Q: The target here is a Gnk2-homologous domain-containing protein from the plant Cuscuta australis, and the binder is a 65-residue minibinder.
Target sequence: MGSCSSPNSSKPQRFMGLLENTLNRMGDIVAATPKKFATLETNVSTLKTIYMLGQCTPDLSKSGCRSCLEAGIRSVPQHCNSALGAEFILASCHIKYDMYPLNKILPSPAHIHCPPVKG
Starting binder sequence: SRIYKRDLEKLVKLLRKEGKKKGVPEEVEKVVEKILKAAESGDDESLKEALRGAHKLIGKYFYND

Predicted structure:
Amino acid sequence: MGSCSSPNSSKPQRFMGLLENTLNRMGDIVAATPKKFATLETNVSTLKTIYMLGQCTPDLSKSGCRSCLEAGIRSVPQHCNSALGAEFILASCHIKYDMYPLNKILPSPAHIHCPPVKG
Amino acid sequence: SRIYKRDLEKLVKLLRKEGKKKGVPEEVEKVVEKILKAAESGDDESLKEALRGAHKLIGKYFYND
């Protein structure tokens, strides 16, 4: 189940490229980490940062987690056309991004700073 | 992007098992009640909110050692 946040990026092509790369990295990191949970930060510009969280329930294998997250990784960019925030949630996995920190929702996330893709 | 009933049943079992282990069965049952009510009613917005609560609960208690 997905949700889109307004507003959209003022530079949609550049934003979407960065977002898709960040989403794919999030899927790989979450699936690979023992906790099946991670946060990422990616700078978009001087004052704007994408904050992303991804999680799977602890009963999933690496491949099960990656498959669950893949549905959100594919659908969020297509259905939320350059939105600055979105969320995809299923019974066994959850992915969310926005322009504000998400770590207050979860007390001990793995925190990884992800540099922006050079455009 | 449809959520199947069997997947919700697996989530409920996981929450109850982990809640017992971590000593938070009452907090888990509040979340489970919301999941089951939303699934029965077929209200997608309620189900989304209940699942947010479930994932938040997992992150709060069930990832820590």
How does the starting design sit, and how far can its pose be trusted?

A: Everything said here about structure and binding is a model's estimate, presumably a reasonable one, and none of it has been measured. In the predicted pose, the binder's first and third helices lie on the target, helped by both chain ends. From helix 1, Leu11 meets the target's Ala91, and Leu14 meets Thr57, Pro58 and Asp59. From helix 3, Lys48 and Leu51 reach Ile89, Arg52 forms a salt bridge with Glu87, His55 sits among Gln55, Ile89 and Cys93, and Ile58 touches Thr57. Near the binder's ends, Ile3 meets Met1 and Leu90, while Tyr63 covers Lys35, Phe37 and Pro58. This design is the first template.

Q: Does predicted binding rise after p.Leu11Gln and p.Leu47Tyr?

A: No, it is predicted to fall, and by a wide margin, so the template stays. Gln11 still touches the target's Ala91 and Tyr47 still touches Met1, but the binder's Ile3 loses Met1 and Leu90. A likely factor is polar glutamine replacing a nonpolar side chain beside Ala91, though the two swaps can't be separated.

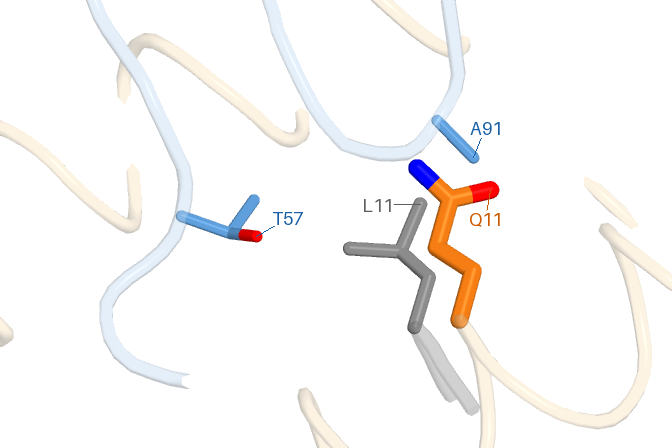
p.Leu11Gln near the target's Thr57 and Ala91, with the old side chain gray, the new one orange and the target's residues blue. Dashes in these pictures mark polar contacts in a single prediction; the text goes by what most predictions agree on, which may be fewer bonds.

Q: Can p.Gly59Leu with p.Tyr63Glu be regarded as beneficial for engagement of the target?

A: Yes, the pair is predicted to be beneficial, and this mutant becomes the template. Gly59, late in helix 3, has no side chain to offer; Leu59 lies against the target's Phe37 and Gln55. Glu63 keeps only Lys35, giving up Tyr63's contacts with Phe37 and Pro58 and its hydrogen bonds to Gln55 and Cys56. The new nonpolar contact may outweigh those losses, but the pair is judged only as a whole.

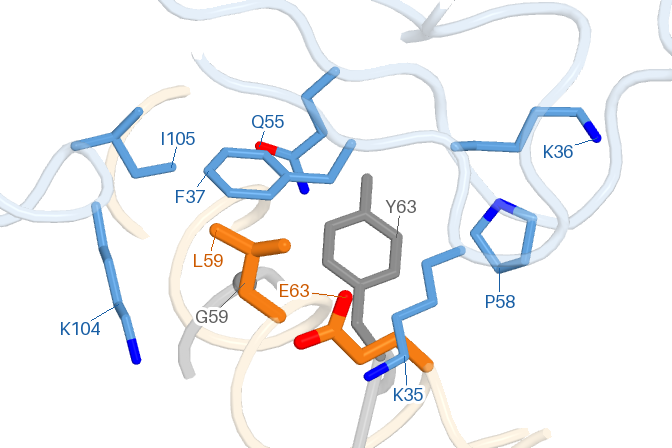
p.Gly59Leu and p.Tyr63Glu near the target's Lys35, Phe37, Gln55 and Pro58.

Q: If the binder carried p.Leu11Arg and p.Leu51Arg, would its predicted binding get stronger?

A: No, it would be expected to weaken instead, and severely; the template is unchanged. The leucines sit against the target's Ala91 and against Ile89 and Leu90. With both replaced, the model no longer settles on a trustworthy pose. Two positive charges brought to a nonpolar patch probably explain this, without showing which matters more.

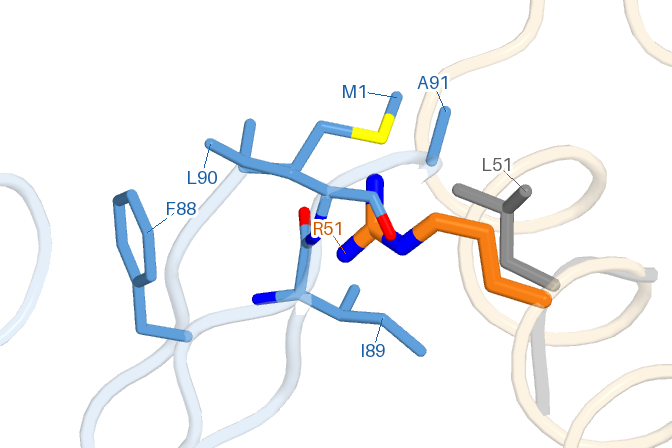
p.Leu51Arg laid onto the earlier design's pose, near the target's Ile89, Leu90 and Ala91.

Q: Does predicted binding rise after p.Lys48Met and p.His55Phe?

A: No, it is predicted to stay flat, so the template is kept. Met48 gives up a hydrogen bond to the backbone of the target's Gly2 but gains contact with Gly2 and Glu87. Phe55 gains Thr57 but can't keep His55's side-chain hydrogen bond to the backbone of Leu90. Gains in contact and losses in polar bonding may roughly cancel.

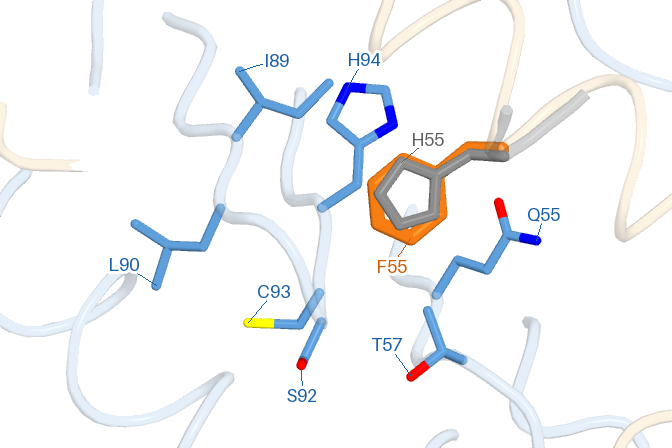
p.His55Phe near the target's Gln55, Thr57, Ile89, Leu90 and Cys93.

Q: Can p.Lys10Arg with p.His55Tyr be regarded as beneficial for engagement of the target?

A: Yes, it is predicted to be beneficial, and this mutant becomes the template. Lys10, on helix 1, is only near the target's Asp59; Arg10 forms a salt bridge with it and a hydrogen bond to Ser92. Tyr55 keeps the bond to the backbone of Leu90 and adds ones to the backbones of Ser92 and Cys93. An aromatic ring that also carries a hydroxyl plausibly suits this mixed surface, but the credit is shared with Arg10.

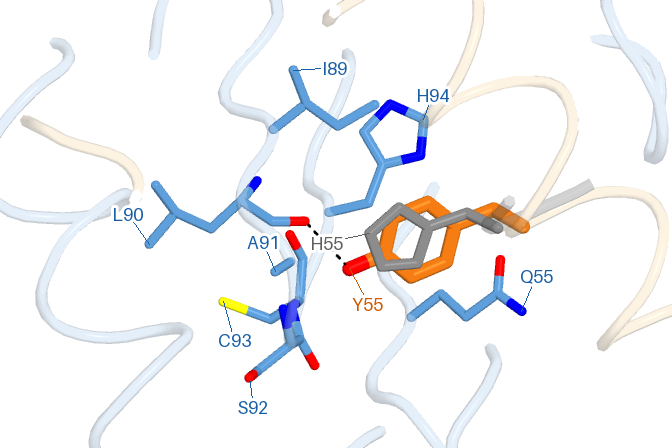
p.His55Tyr near the target's Gln55, Ile89, Leu90, Ser92 and Cys93.

Q: If the binder carried p.Leu14Asp, would its predicted binding get stronger?

A: No, it would be expected to weaken instead, very strongly, and the template stays. Leu14 rests on the target's Thr57, Pro58 and Asp59; with Asp14 the model has no dependable pose. This swap is alone, so the loss is its own. A negative charge is probably a poor neighbour for both nonpolar Pro58 and negative Asp59.

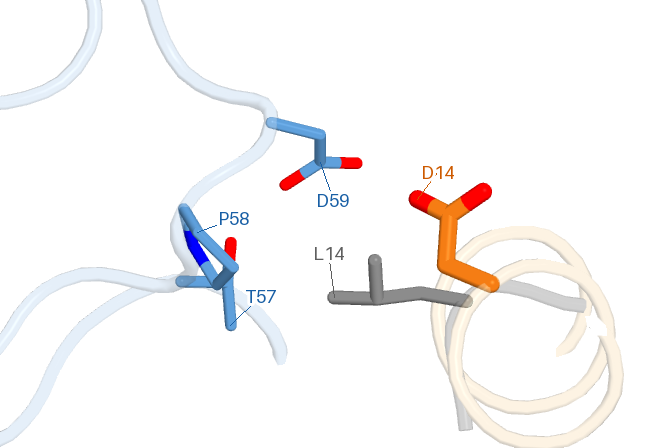
p.Leu14Asp laid onto the earlier design's pose, near the target's Thr57, Pro58 and Asp59.

Q: Does predicted binding rise after p.Glu63Thr?

A: Yes, it is predicted to rise, and this single swap gives the new template. Glu63 lies loosely near the target's Lys35, and Thr63 makes closer contact. Elsewhere Tyr55 regains Ser92, while Leu59 loses Gln55. These small shifts don't really explain why threonine does better than a negative charge facing a lysine.

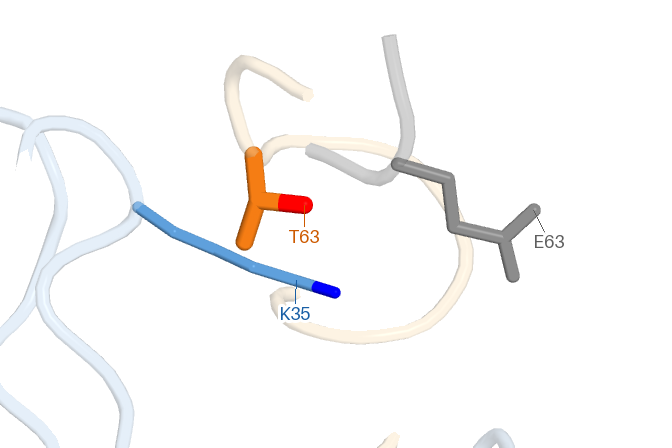
p.Glu63Thr near the target's Lys35, with the old binder laid onto the new pose.

Q: Can p.Lys48Val with p.Leu51Phe be regarded as beneficial for engagement of the target?

A: No, it is predicted to be detrimental, and the template stays. Val48 keeps the target's Ile89 but loses Met1, as a shorter side chain might. Phe51 adds Leu90 and Ala91 to Ile89, yet Ile3 loses Leu90 and Arg52 and Tyr55 each lose a contact. The larger ring may disturb its neighbours, but the pair leaves that open.

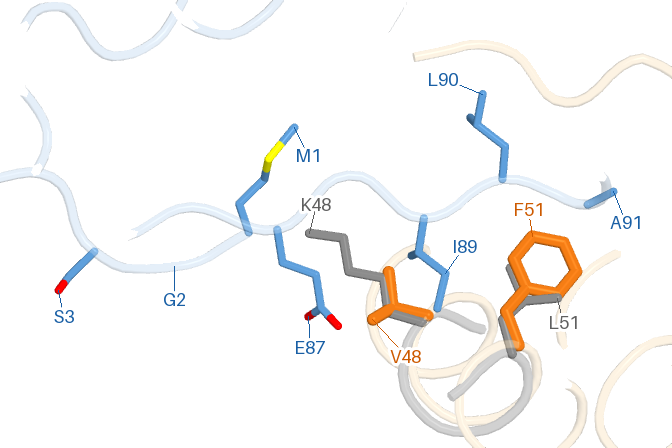
p.Lys48Val and p.Leu51Phe near the target's Met1, Ile89, Leu90 and Ala91.

Q: If the binder carried p.Leu51Met and p.Phe62Ile, would its predicted binding get stronger?

A: No, it would be expected to weaken instead, so the template is kept. Met51 still touches the target's Ile89, and Ile62 gains Pro58. Against that, Ile3 loses Leu90, Leu11 loses Ala91 and Ile58 loses Thr57. Both new side chains are nonpolar, so polarity isn't the answer, and the contacts don't show which swap is to blame.

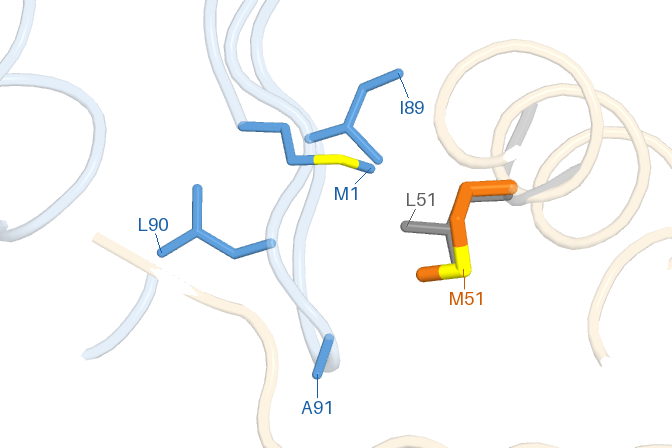
p.Leu51Met near the target's Met1, Ile89, Leu90 and Ala91.

Q: Does predicted binding rise after p.Leu8His and p.Leu11Lys?

A: No, it is predicted to fall sharply, and the template stays. Leu8 sits at the edge of the contact with the target's Ala91, and Leu11 lies directly on it. The mutant has no reliable pose. A charged lysine beside Ala91 is a likely contributor, with His8's share unknown.

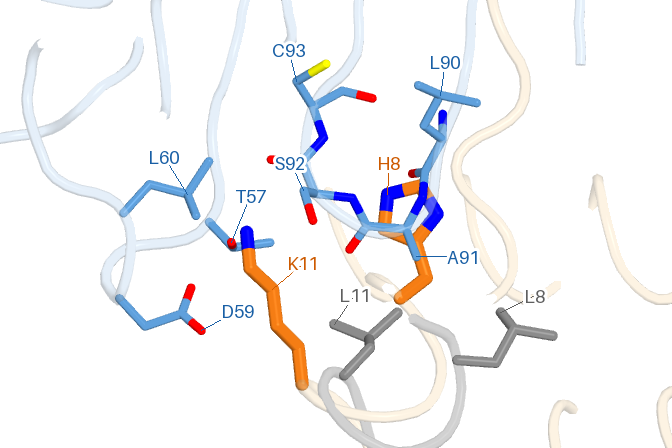
p.Leu8His and p.Leu11Lys laid onto the earlier design's pose, near the target's Thr57, Leu90, Ala91 and Ser92.

Q: Can p.Leu8Phe with p.Tyr55Arg be regarded as beneficial for engagement of the target?

A: No, it is predicted to be strongly detrimental, and the template is unchanged. Phe8 gains the target's Ala91. Arg55 keeps Gln55 and bonds to the backbones of Leu90 and Ala91, but loses contact with Thr57, Ile89, Ser92, Cys93 and His94. Losing the aromatic ring probably costs more than Phe8 returns.

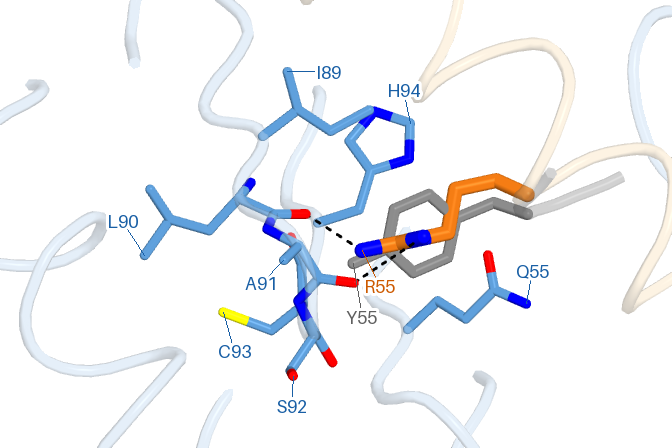
p.Tyr55Arg near the target's Gln55, Ile89, Leu90, Ser92 and Cys93.

Q: If the binder carried p.Arg10Leu and p.Arg52Phe, would its predicted binding get stronger?

A: No, it would be expected to weaken instead, by a wide margin; the template stays. The two arginines hold salt bridges to the target's Asp59 and Glu87. Neither leucine nor phenylalanine can form one, and the model loses confidence in the pose. Both bridges go at once, so their separate worth stays hidden.

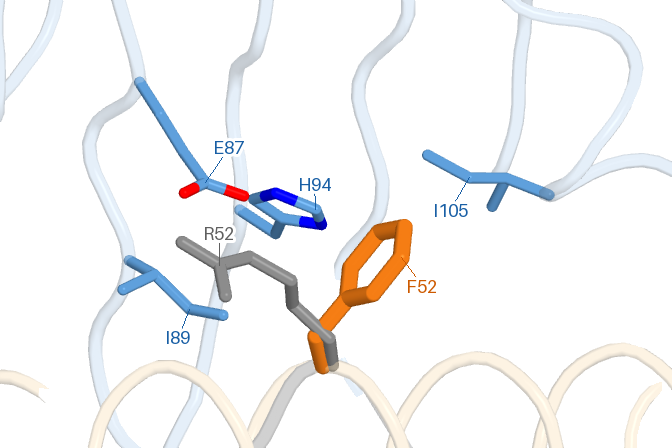
p.Arg52Phe laid onto the earlier design's pose, near the target's Glu87, Ile89 and His94.

Q: Does predicted binding rise after p.Arg52Asn?

A: No, it is predicted to fall, though less drastically than in the previous mutant, and the template stays. Asn52 makes a hydrogen bond to the target's Glu87 and touches Ile89, and Lys48 gains a bond to Ser3. What goes is the salt bridge. With only this swap made, the likely reason is that neutral asparagine can't replace arginine's charge.

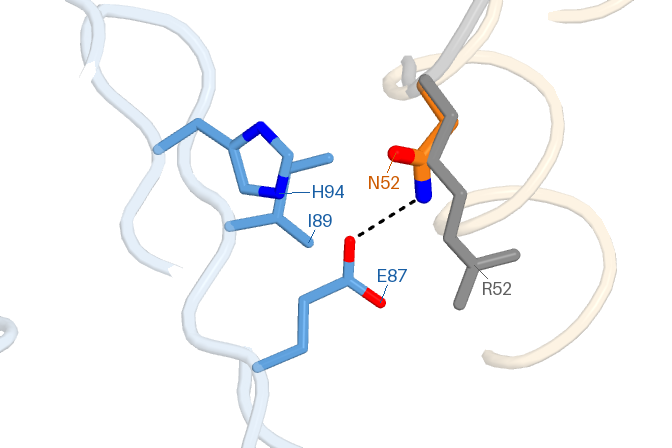
p.Arg52Asn near the target's Glu87, Ile89 and His94.

Q: Can p.Leu51Asn be regarded as beneficial for engagement of the target?

A: No, it is predicted to be strongly detrimental, and the template is kept. Asn51 hardly meets the target's Ile89, and Ile3 loses both Met1 and Leu90. Arg52 and Tyr55 pick up new contacts without making up the difference. This swap is alone too, which suggests that a polar side chain is a poor fit against Ile89.

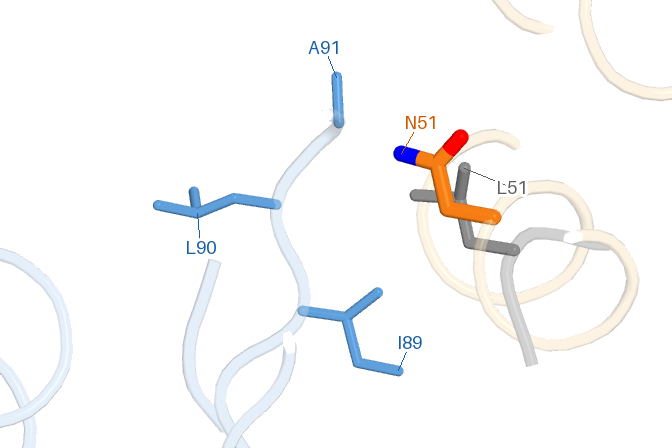
p.Leu51Asn near the target's Ile89, Leu90 and Ala91.

Q: If the binder carried p.Ser1Asn and p.Lys48Trp, would its predicted binding get stronger?

A: No, it would be expected to weaken instead, and greatly; the template stays. Trp48 touches more of the target than Lys48 does, adding Gly2, Ser3 and Glu87 to Met1 and Ile89. Yet Ile3 loses Leu90, Leu11 loses Ala91 and Arg52 loses packing against Glu87. The bulky ring may come at its neighbours' expense, though Asn1 clouds the verdict.

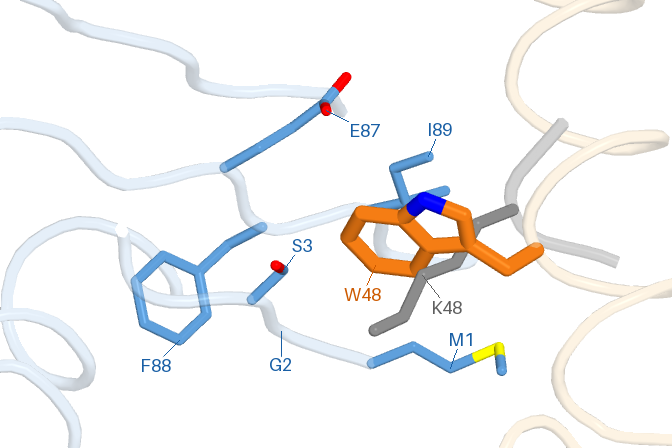
p.Lys48Trp near the target's Met1, Gly2, Ser3, Glu87 and Ile89.

Q: Does predicted binding rise after p.Arg10Gln and p.Tyr55Ala?

A: No, it is predicted to fall steeply, and the template is unchanged. Gln10 has no charge for the target's Asp59, and Ala55 has neither ring nor hydroxyl for the surface around Ile89 and Cys93. The model finds no pose it trusts. Both losses probably count, in unknown proportion.

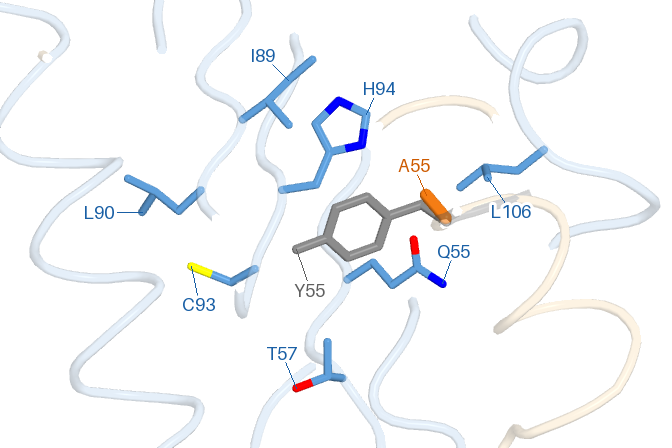
p.Tyr55Ala near the target's Gln55, Thr57, Ile89, Leu90 and Cys93.

Q: Can p.Ile58Ser with p.Thr63Glu be regarded as beneficial for engagement of the target?

A: No, it is predicted to be strongly detrimental, so the template stands. Ser58 loses Ile58's hold on the target's Thr57 and Pro58, while Glu63 still touches Lys35. Glutamate at 63 also trails threonine when tested alone, but by less than this drop, so the small, polar Ser58 is probably a large part of it.

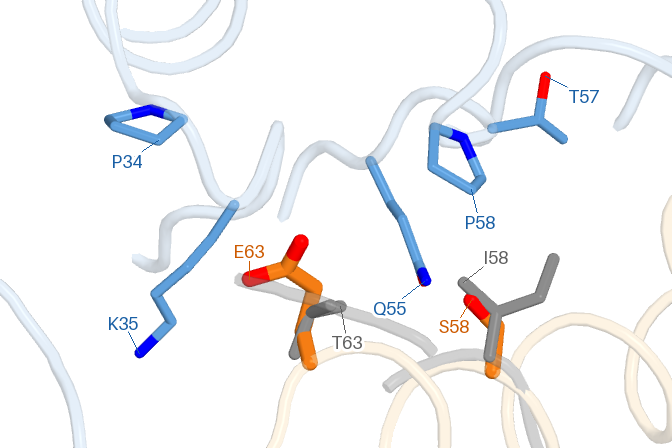
p.Ile58Ser and p.Thr63Glu near the target's Lys35, Gln55, Thr57 and Pro58.

Q: Which design is best overall, then?

A: It is the template that carries p.Lys10Arg, p.His55Tyr, p.Gly59Leu and threonine in place of the original Tyr63. It is predicted to bind far better than the starting design, in a pose the model is confident about.
Best binder sequence: SRIYKRDLERLVKLLRKEGKKKGVPEEVEKVVEKILKAAESGDDESLKEALRGAYKLILKYFTND

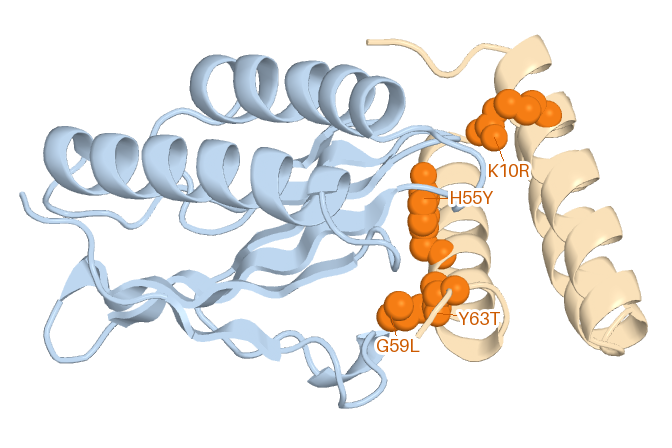
The whole final complex, target pale blue and binder pale orange, with the side chains that differ from the start as orange spheres.

Q: What does this target want from a binder?

A: The predictions favor a nonpolar core with charges and hydrogen bonds around it. Leucine is favored at 14 and 51, against the target's Pro58 and Ile89: Asp14 and Asn51 each fail badly alone, and even Phe51 and Met51 do worse, though in pairs. Leucine also looks right at 11, beside Ala91, where glutamine, arginine and lysine all come with large drops, always with a second swap. Ile58 and Leu59 seem to suit the nonpolar stretch nearby, again on paired evidence.

Around that core, Arg52 is favored opposite Glu87, since asparagine alone is worse. Arg10 opposite Asp59 and Tyr55 over Ile89 and Cys93 look valuable, but they arrive together and no mutant separates them. Lysine is the safe choice at 48: methionine comes out level, while valine and tryptophan accompany losses, all in pairs. At 63, threonine is favored over glutamate.

What to avoid is polar or charged side chains at 11, 14 and 51, and loss of the positive charge at 52. Extra contact isn't a goal in itself, either: Trp48 and Phe51 both touch more of the target, in mutants predicted to bind worse.